Student: How does a small protein grip a site where exposed backbone edges and greasy side chains lie among charged residues? The target is a ribosomal RNA adenine methylase transferase from Bacillaceae.

Target sequence: MDRKLFLQTFLHSPTQVGSVVPSSSFMVREITDLVAKSNPATVVEFGAGTGVITRELDNYCQENQAKLLTFEKDDKLRDYLKEQFPHLPIFSDALYLPKVLDEQGLTQVDCIVCGLPFTLFPQELREQLFDIIYSTLSEDGALVMYQFSWHMRKALKQRFGSVELNFIPLNIPPAFVYYCKK

Starting minibinder: MRPSEMTNRQLLEKIGELARRVGGNPEIFRQLIAAAEEFERQNPDIEELRITPDKVTVVFEGDARR

Modelled complex:
Amino acid sequence: MDRKLFLQTFLHSPTQVGSVVPSSSFMVREITDLVAKSNPATVVEFGAGTGVITRELDNYCQENQAKLLTFEKDDKLRDYLKEQFPHLPIFSDALYLPKVLDEQGLTQVDCIVCGLPFTLFPQELREQLFDIIYSTLSEDGALVMYQFSWHMRKALKQRFGSVELNFIPLNIPPAFVYYCKK
Amino acid sequence: MRPSEMTNRQLLEKIGELARRVGGNPEIFRQLIAAAEEFERQNPDIEELRITPDKVTVVFEGDARR
């Protein structure tokens, strides 16, 4: 198997700097860049939490006339999200995604952004979620899964045709953003 | 610490650090290449490794494509 090493060096001087100094959220920027790369018509977010990534996904989807469906299982977080995003459809259980899509008149999703803590789930639940993710992604669709460890790479390799791990060392904490295609 | 003594996590962090520092320095560049080569040696299933100051991208061929 041929290996490819691509090194982009910084032998060239940086250009004169404007005011762009990343302060935090390098992971969030990577996630939104990967979503944009997919040029999705429909985006699903699993595990929205307090909505940090949700805000950027919502901004992207409004700007690009894409649809965002957000899932958060915790009742209190979901109430908070509804207050912060009053026009956004927010659902509870990621396992209901096929039913939710049917209710929306959809059969497939072009991008799934997943922040669920798979490493804490029993194996049966992981398999159910991966089955749902894989079957609902469109042919050119992508999974964007973010984690804070190296642990998910093997499981993702087992289920997807390609897996790209983006390690973001400047994020606090350092982040692992997986980009997976069928 | 020598690259051969590092875990995968440590190698990724070292690669990121060196990539930000390299700035045309040949010694740092050699250290970067050594760390990258060791990471590839520890992970023979890597299809592609891309290094920038901001991120390290590792591409794996997935089993579903086989």
């Amino acid at each position: 198997m041929d290996r490819k090493l691509f090194l982009q060096t910084f032998l060239h001087s940086p250009t004169q700097v404007g005011s762009v100094v990343p302060s935090s959220s390098f992971m969030v920027r990577e996630i939104t860049d990967l979503v944009a790369k997919s040029n999705p018509a429909t985006v699903v977010e699993f595990g929205a939490g307090t909505g940090v990534i949700t805000r950027e996904l919502d901004n992207y989807c409004q700007e690009n006339q894409a649809k965002l469906l957000t899932f958060e299982k915790d009742d209190k977080l979901r109430d908070y999200l509804k207050e912060q995003f009053p026009h956004l459809p927010i659902f509870s259980d990621a396992l209901y995604l096929p039913k939710v899509l049917d209710e929306q008149g959809l059969t497939q999703v072009d991008c799934i952004v997943c922040g669920l803590p798979f490493t804490l789930f029993p194996q049966e639940l992981r398999e159910q979620l991966f089955d749902i993710i894989y079957s609902t992604l469109s042919e050119d669709g992508a999974l964007v899964m973010y984690q804070f460890s190296w642990h998910m790479r093997k499981a993702l390799k087992q289920r997807f045709g390609s897996v790209e791990l983006n390690f973001i060392p400047l994020n606090i904490p350092p982040a692992f953003v997986y980009y997976c295609k069928k | 610490m020598r690259p051969s003594e590092m875990t995968n996590r440590q190698l990724l962090e070292k690669i990121g650090e060196l990539a930000r520092r390299v700035g045309g320095n040949p010694e740092i560049f050699r250290q970067l290449i050594a760390a990258a080569e060791e990471f590839e040696r520890q992970n023979p299933d890597i299809e592609e490794l891309r290094i920038t100051p901001d991120k390290v991208t590792v591409v794996f061929e997935g089993d579903a494509r086989r």

Tutor: It has to supply hydrogen bonds and cover nonpolar surface without stranding charges. Here the binder's first strand pairs with target Lys4 to Gln8, and its second with target Val163 to Phe167. All structures and effects of edits are computed predictions, not measurements.

Student: The first step makes p.Arg9Glu and p.Glu40Met in the binder's helices, and p.Glu61Leu and p.Gly62Ser in its tail. Arg9 touches target Phe176, Gly62 hydrogen-bonds to target Gly161, and both old glutamates make little contact.

Tutor: Predicted affinity rises, and this becomes the current lead. Glu9 hydrogen-bonds to the backbone of target Trp150, Met40 meets target Arg3 and Leu5, and Leu61 reaches target Met1. Together these may outweigh the bond lost at binder position 62.

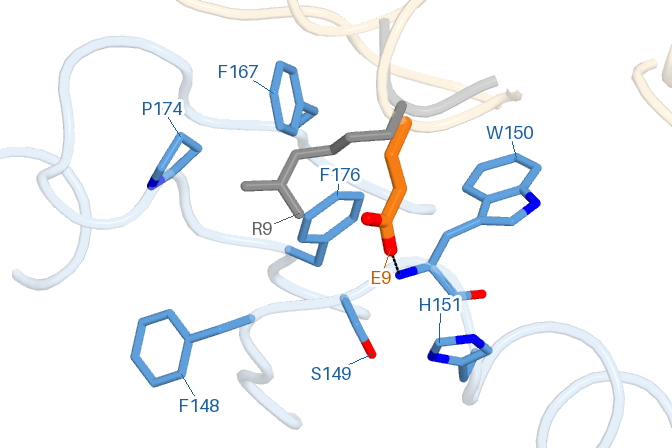
The edit p.Arg9Glu near target Trp150 and Phe176, with the old side chain gray, the new orange and target residues blue. In every panel, a dashed line is a polar contact in that particular model; a bond that most other predictions lack is treated as absent in the text.

Student: What about p.Val22Ile, p.Leu49Lys and p.Asp63Met? Val22 touches target Thr9, first-strand Leu49 rests on target Leu5, and Asp63 grazes target Lys157.

Tutor: The variant comes out far behind in the prediction and is dropped. It has no reliable placement, so I can only suspect that lysine's charge disrupts the nonpolar packing beside the paired strands.

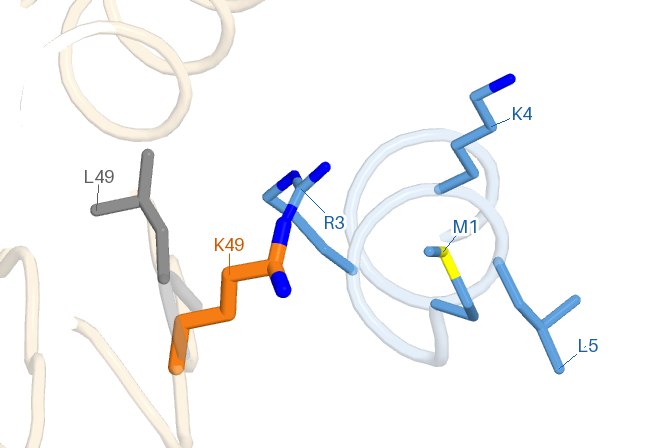
The edit p.Leu49Lys near target Lys4 and Leu5.

Student: And p.Val58Ile alone? This second-strand valine pairs with and leans on target Leu165.

Tutor: Predicted affinity is about unchanged, so the current lead stays. The larger isoleucine also reaches target Trp150, without evident benefit.

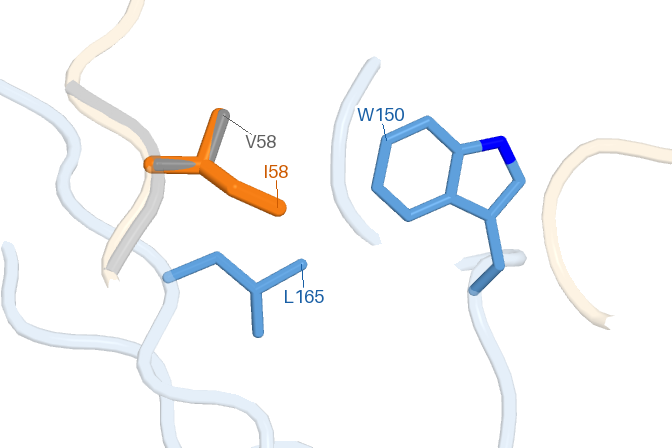
The edit p.Val58Ile beside target Trp150 and Leu165.

Student: What does p.Arg50Val do, where first-strand arginine lies against target Phe6?

Tutor: It comes out roughly level and is not kept. Valine still touches that ring, suggesting the charge is dispensable.

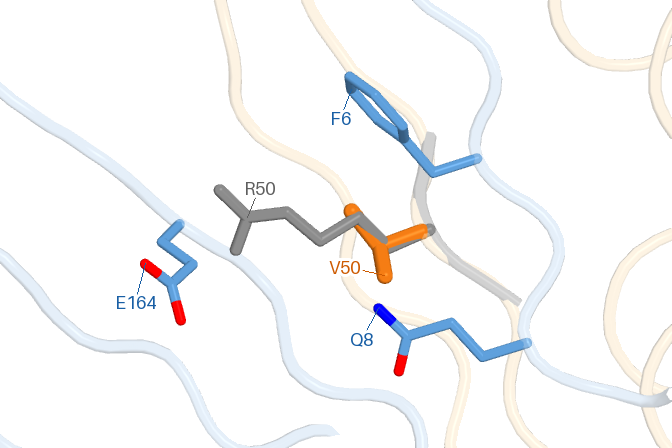
The edit p.Arg50Val near target Phe6 and Glu164.

Student: Next come p.Glu47Ile, p.Val56Ile and p.Val58Ile. These strand residues pair with target Lys4, Phe167 and Leu165, respectively.

Tutor: This design outperforms in silico and becomes the current lead. Pairing persists, Ile47 reaches target Met1, Ile58 meets target Trp150, and binder Ser62 gains hydrogen bonds to the target backbone. Branched, nonpolar isoleucine suits strands, but p.Val58Ile alone is neutral, so the other edits or the combination probably matter.

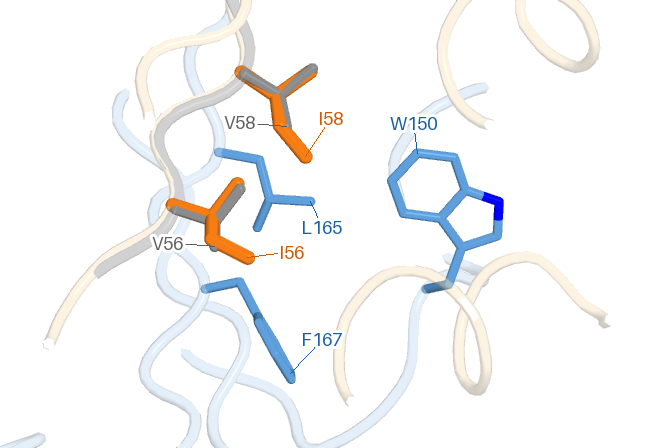
The edits p.Val58Ile and p.Val56Ile against target Trp150, Leu165 and Phe167.

Student: How about p.Asn43Phe, p.Thr52Asp and p.Phe60Leu? Asn43's backbone bonds to target Arg3, Thr52 skims target Gln8, and second-strand Phe60 nestles among target Trp150, Arg153, Lys157, Val163 and Leu165.

Tutor: Predicted affinity falls, and none is kept. Phe43 reaches target Trp150 and Asp52 meets target Gln8, but Leu60 retains only target Arg153 and Val163. Leucine may underfill that pocket.

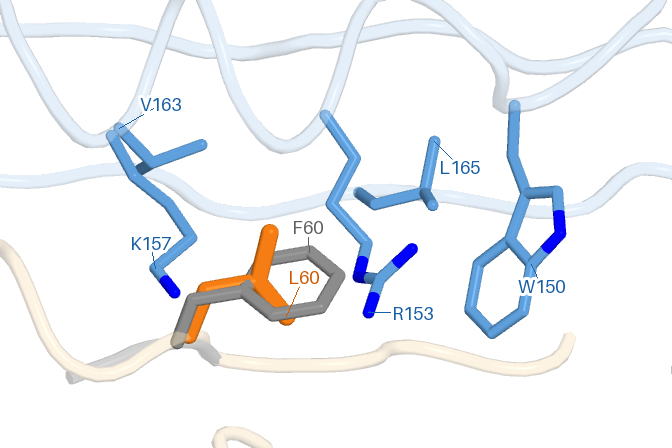
The edit p.Phe60Leu among target Trp150, Arg153 and Val163.

Student: What follows from p.Pro44Trp, p.Ile56Glu, p.Thr57Asn and p.Asp63Trp? Pro44 grazes target Arg3, Ile56 covers target Phe167, Thr57 hydrogen-bonds to target Asn166, and Asp63 forms a salt bridge with target Lys157.

Tutor: This is expected to be a much weaker binder, so the current lead stands. No trustworthy pose emerges to explain it, though a charge against target Phe167 is a plausible liability.

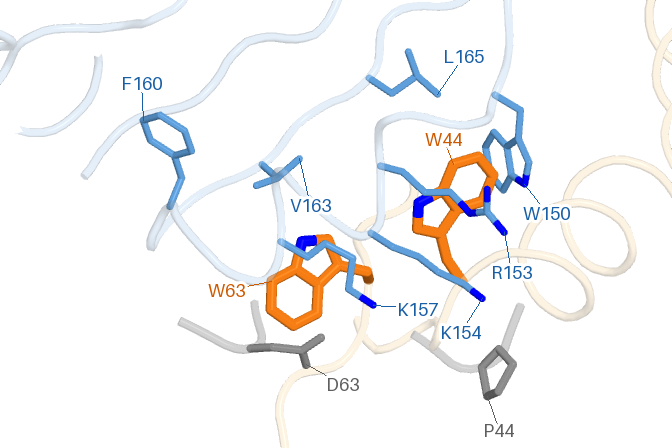
The edits p.Asp63Trp and p.Pro44Trp, overlaid on the earlier design's pose, near target Trp150 and Lys157.

Student: And p.Gly23Leu, p.Gly24Trp, p.Asn43Leu and p.Ile56Gly? The loop glycines hardly reach the target, while Asn43 bonds to target Arg3 and Ile56 covers target Phe167.

Tutor: Predicted affinity decreases sharply, and the set is discarded. Leu43 touches target Trp150, but binder Glu9 loses its hold there. Gly56 keeps its backbone pairing without covering target Phe167, so lost packing and added flexibility may contribute.

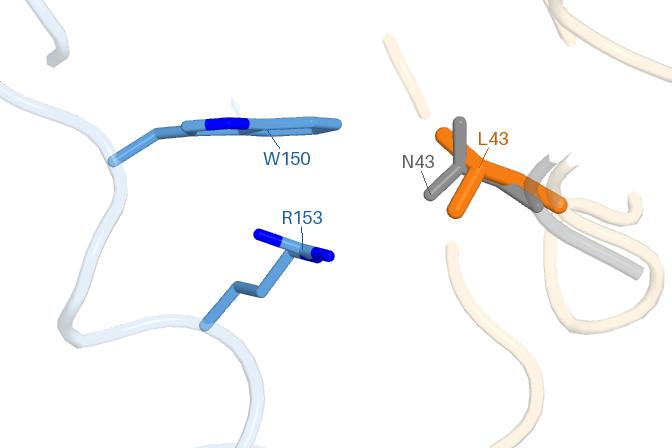
The edit p.Asn43Leu near target Trp150 and Arg153.

Student: Another step combines p.Arg20Glu, p.Ile46Leu, p.Glu48Ser and p.Arg66Ala. The old residues contact target Leu170, Arg3, Phe6 and Tyr134, respectively.

Tutor: It underperforms in silico and is dropped. Leu46 preserves its backbone bond, but the other contacts fade, perhaps because the shorter side chains cannot reach.

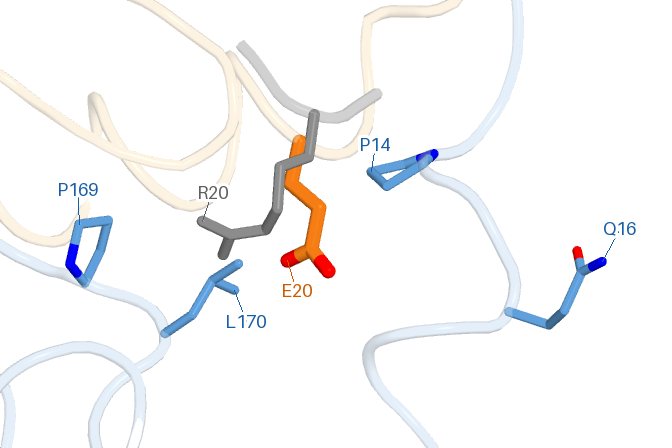
The edit p.Arg20Glu near target Pro169 and Leu170.

Student: What of p.Arg20Ile, p.Ile33Phe and p.Asp45Leu? Helical Arg20 and Ile33 touch target Leu170 and Leu7, and loop Asp45 forms a salt bridge with target Lys157.

Tutor: Predicted affinity falls steeply, leaving the current lead in place. Ile20 and Phe33 keep those contacts, but leucine cannot form the salt bridge. That loss may matter, as may the bulk of Phe33.

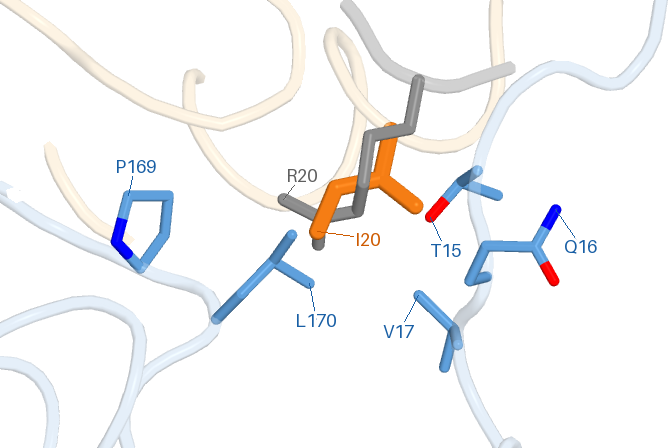
The edit p.Arg20Ile near target Val17 and Leu170.

Student: And p.Phe60Tyr alone, where the ring sits in the pocket by target Trp150?

Tutor: It comes out behind in the prediction, so phenylalanine stays. Like leucine, tyrosine loses target Trp150 and Leu165. Its hydroxyl probably makes the ring sit differently.

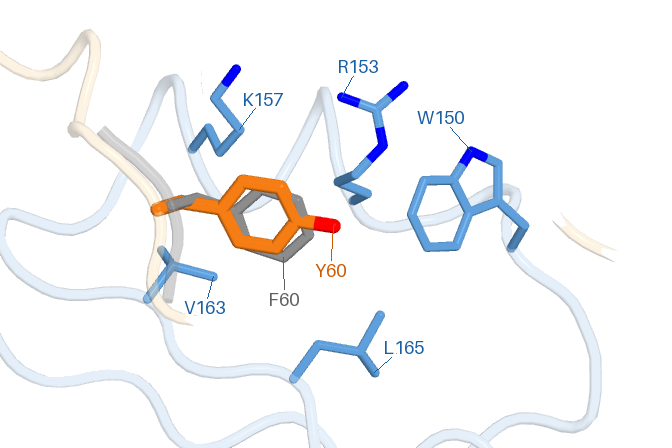
The edit p.Phe60Tyr among target Trp150, Lys157 and Leu165.

Student: What about p.Phe29Arg? This second-helix phenylalanine lies against target Leu7.

Tutor: Predicted affinity increases, making this the current lead. Arg29 only brushes target Leu7 and Thr9, so the contacts don't explain the gain.

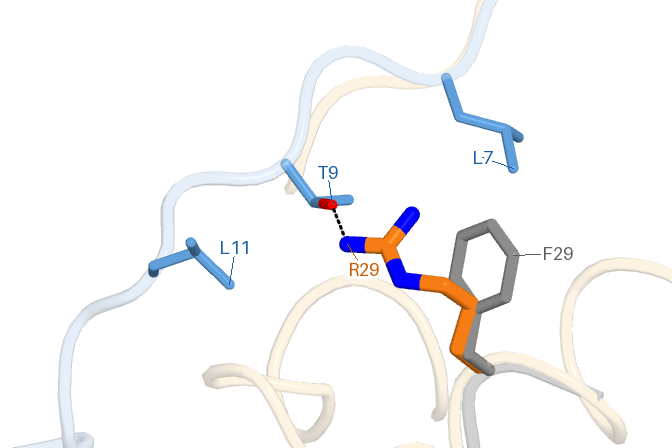
The edit p.Phe29Arg near target Leu7 and Thr9.

Student: How do p.Leu12Met, p.Glu13Leu and p.Arg50Ala fare? First-helix Leu12 touches target Trp150 and Phe167, Glu13 touches the latter too, and Arg50 meets target Phe6.

Tutor: The prediction hardly moves, and they are not kept. Met12 adds target Phe176, Leu13 adds target Pro174, and Ala50 still meets target Phe6. Extra contact need not bring a gain.

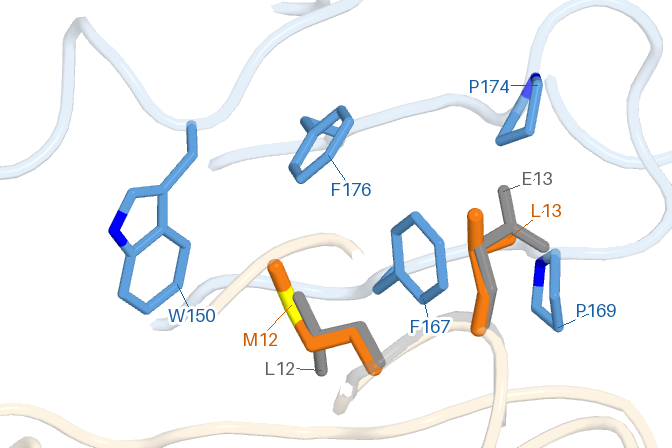
The edits p.Leu12Met and p.Glu13Leu near target Phe167, Pro174 and Phe176.

Student: And p.Asp45Tyr, p.Val59Ile, p.Leu61Asn and p.Ser62Tyr? Asp45 pairs with the charge of target Lys157, and Ser62 bonds to the backbone of target Lys157 and Phe160. Binder Val59 and Leu61 make little contact.

Tutor: The variant underperforms badly in silico and is set aside. Ile59, Asn61 and Tyr62 find new packing, but the salt bridge and serine's bonds vanish, and binder Asp63 loses its grip. Bulky rings probably cannot replace that polar network.

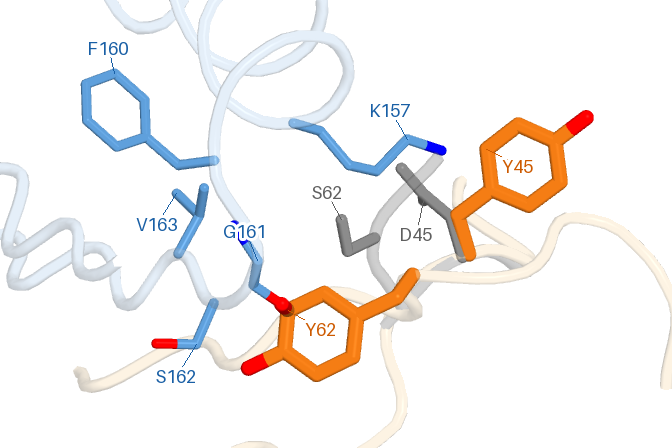
The edits p.Ser62Tyr and p.Asp45Tyr near target Lys157 and Phe160.

Student: What happens with p.Arg20Lys, p.Met40Arg, p.Ile51Glu and p.Leu61Arg? Arg20 touches target Leu170, Met40 holds target Arg3, and Leu61 skims target Lys157. First-strand Ile51 pairs with target Phe6 and Gln8 and covers target Leu7.

Tutor: It is expected to be a far weaker binder and is dropped. The pose shifts, and neither Arg40 nor Glu51 keeps a stable contact. Glutamate beside target Leu7, or arginine facing target Arg3, could be responsible.

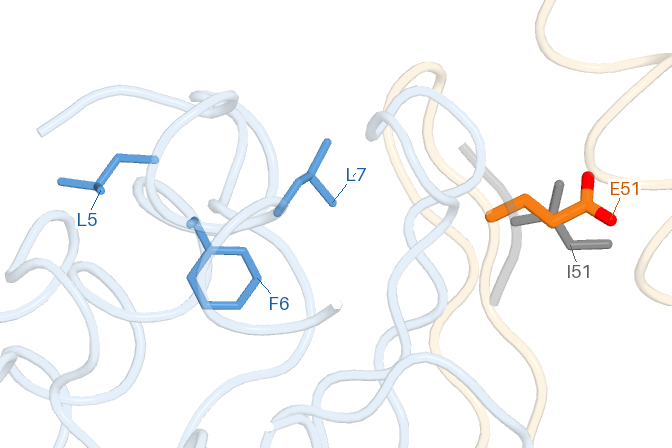
The edit p.Ile51Glu near target Phe6 and Leu7.

Student: Which design is best overall?

Tutor: The current lead, which comes out far ahead of the start in the prediction. It carries p.Arg9Glu, p.Phe29Arg, p.Glu40Met, p.Glu47Ile, p.Val56Ile, p.Val58Ile, p.Glu61Leu and p.Gly62Ser.

Final sequence: MRPSEMTNEQLLEKIGELARRVGGNPEIRRQLIAAAEEFMRQNPDIIELRITPDKITIVFLSDARR

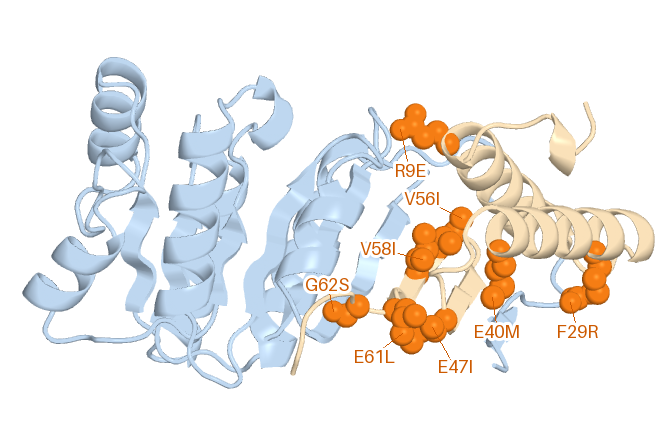
The whole final complex, target pale blue and binder pale orange, with side chains changed from the start as orange spheres.

Student: So what does this target want from a binder?

Tutor: The predictions favor two strands paired with the target's backbone and lined with nonpolar side chains. Binder Leu49 and Ile51 cover target Leu5 and Leu7, while binder Ile56 and Ile58 cover target Phe167 and Leu165. Near target Trp150, they favor phenylalanine at binder position 60, where even tyrosine does worse.

Around that core they favor polar partners: binder Glu9 for the backbone of target Trp150, and binder Asp45, Ser62 and Asp63 around target Lys157. Binder position 50 tolerates smaller residues, and position 29 prefers arginine to phenylalanine. Grouped edits suggest, less certainly, avoiding charges at positions 49, 51 and 56, glycine at 56, and bulky replacements for those polar partners.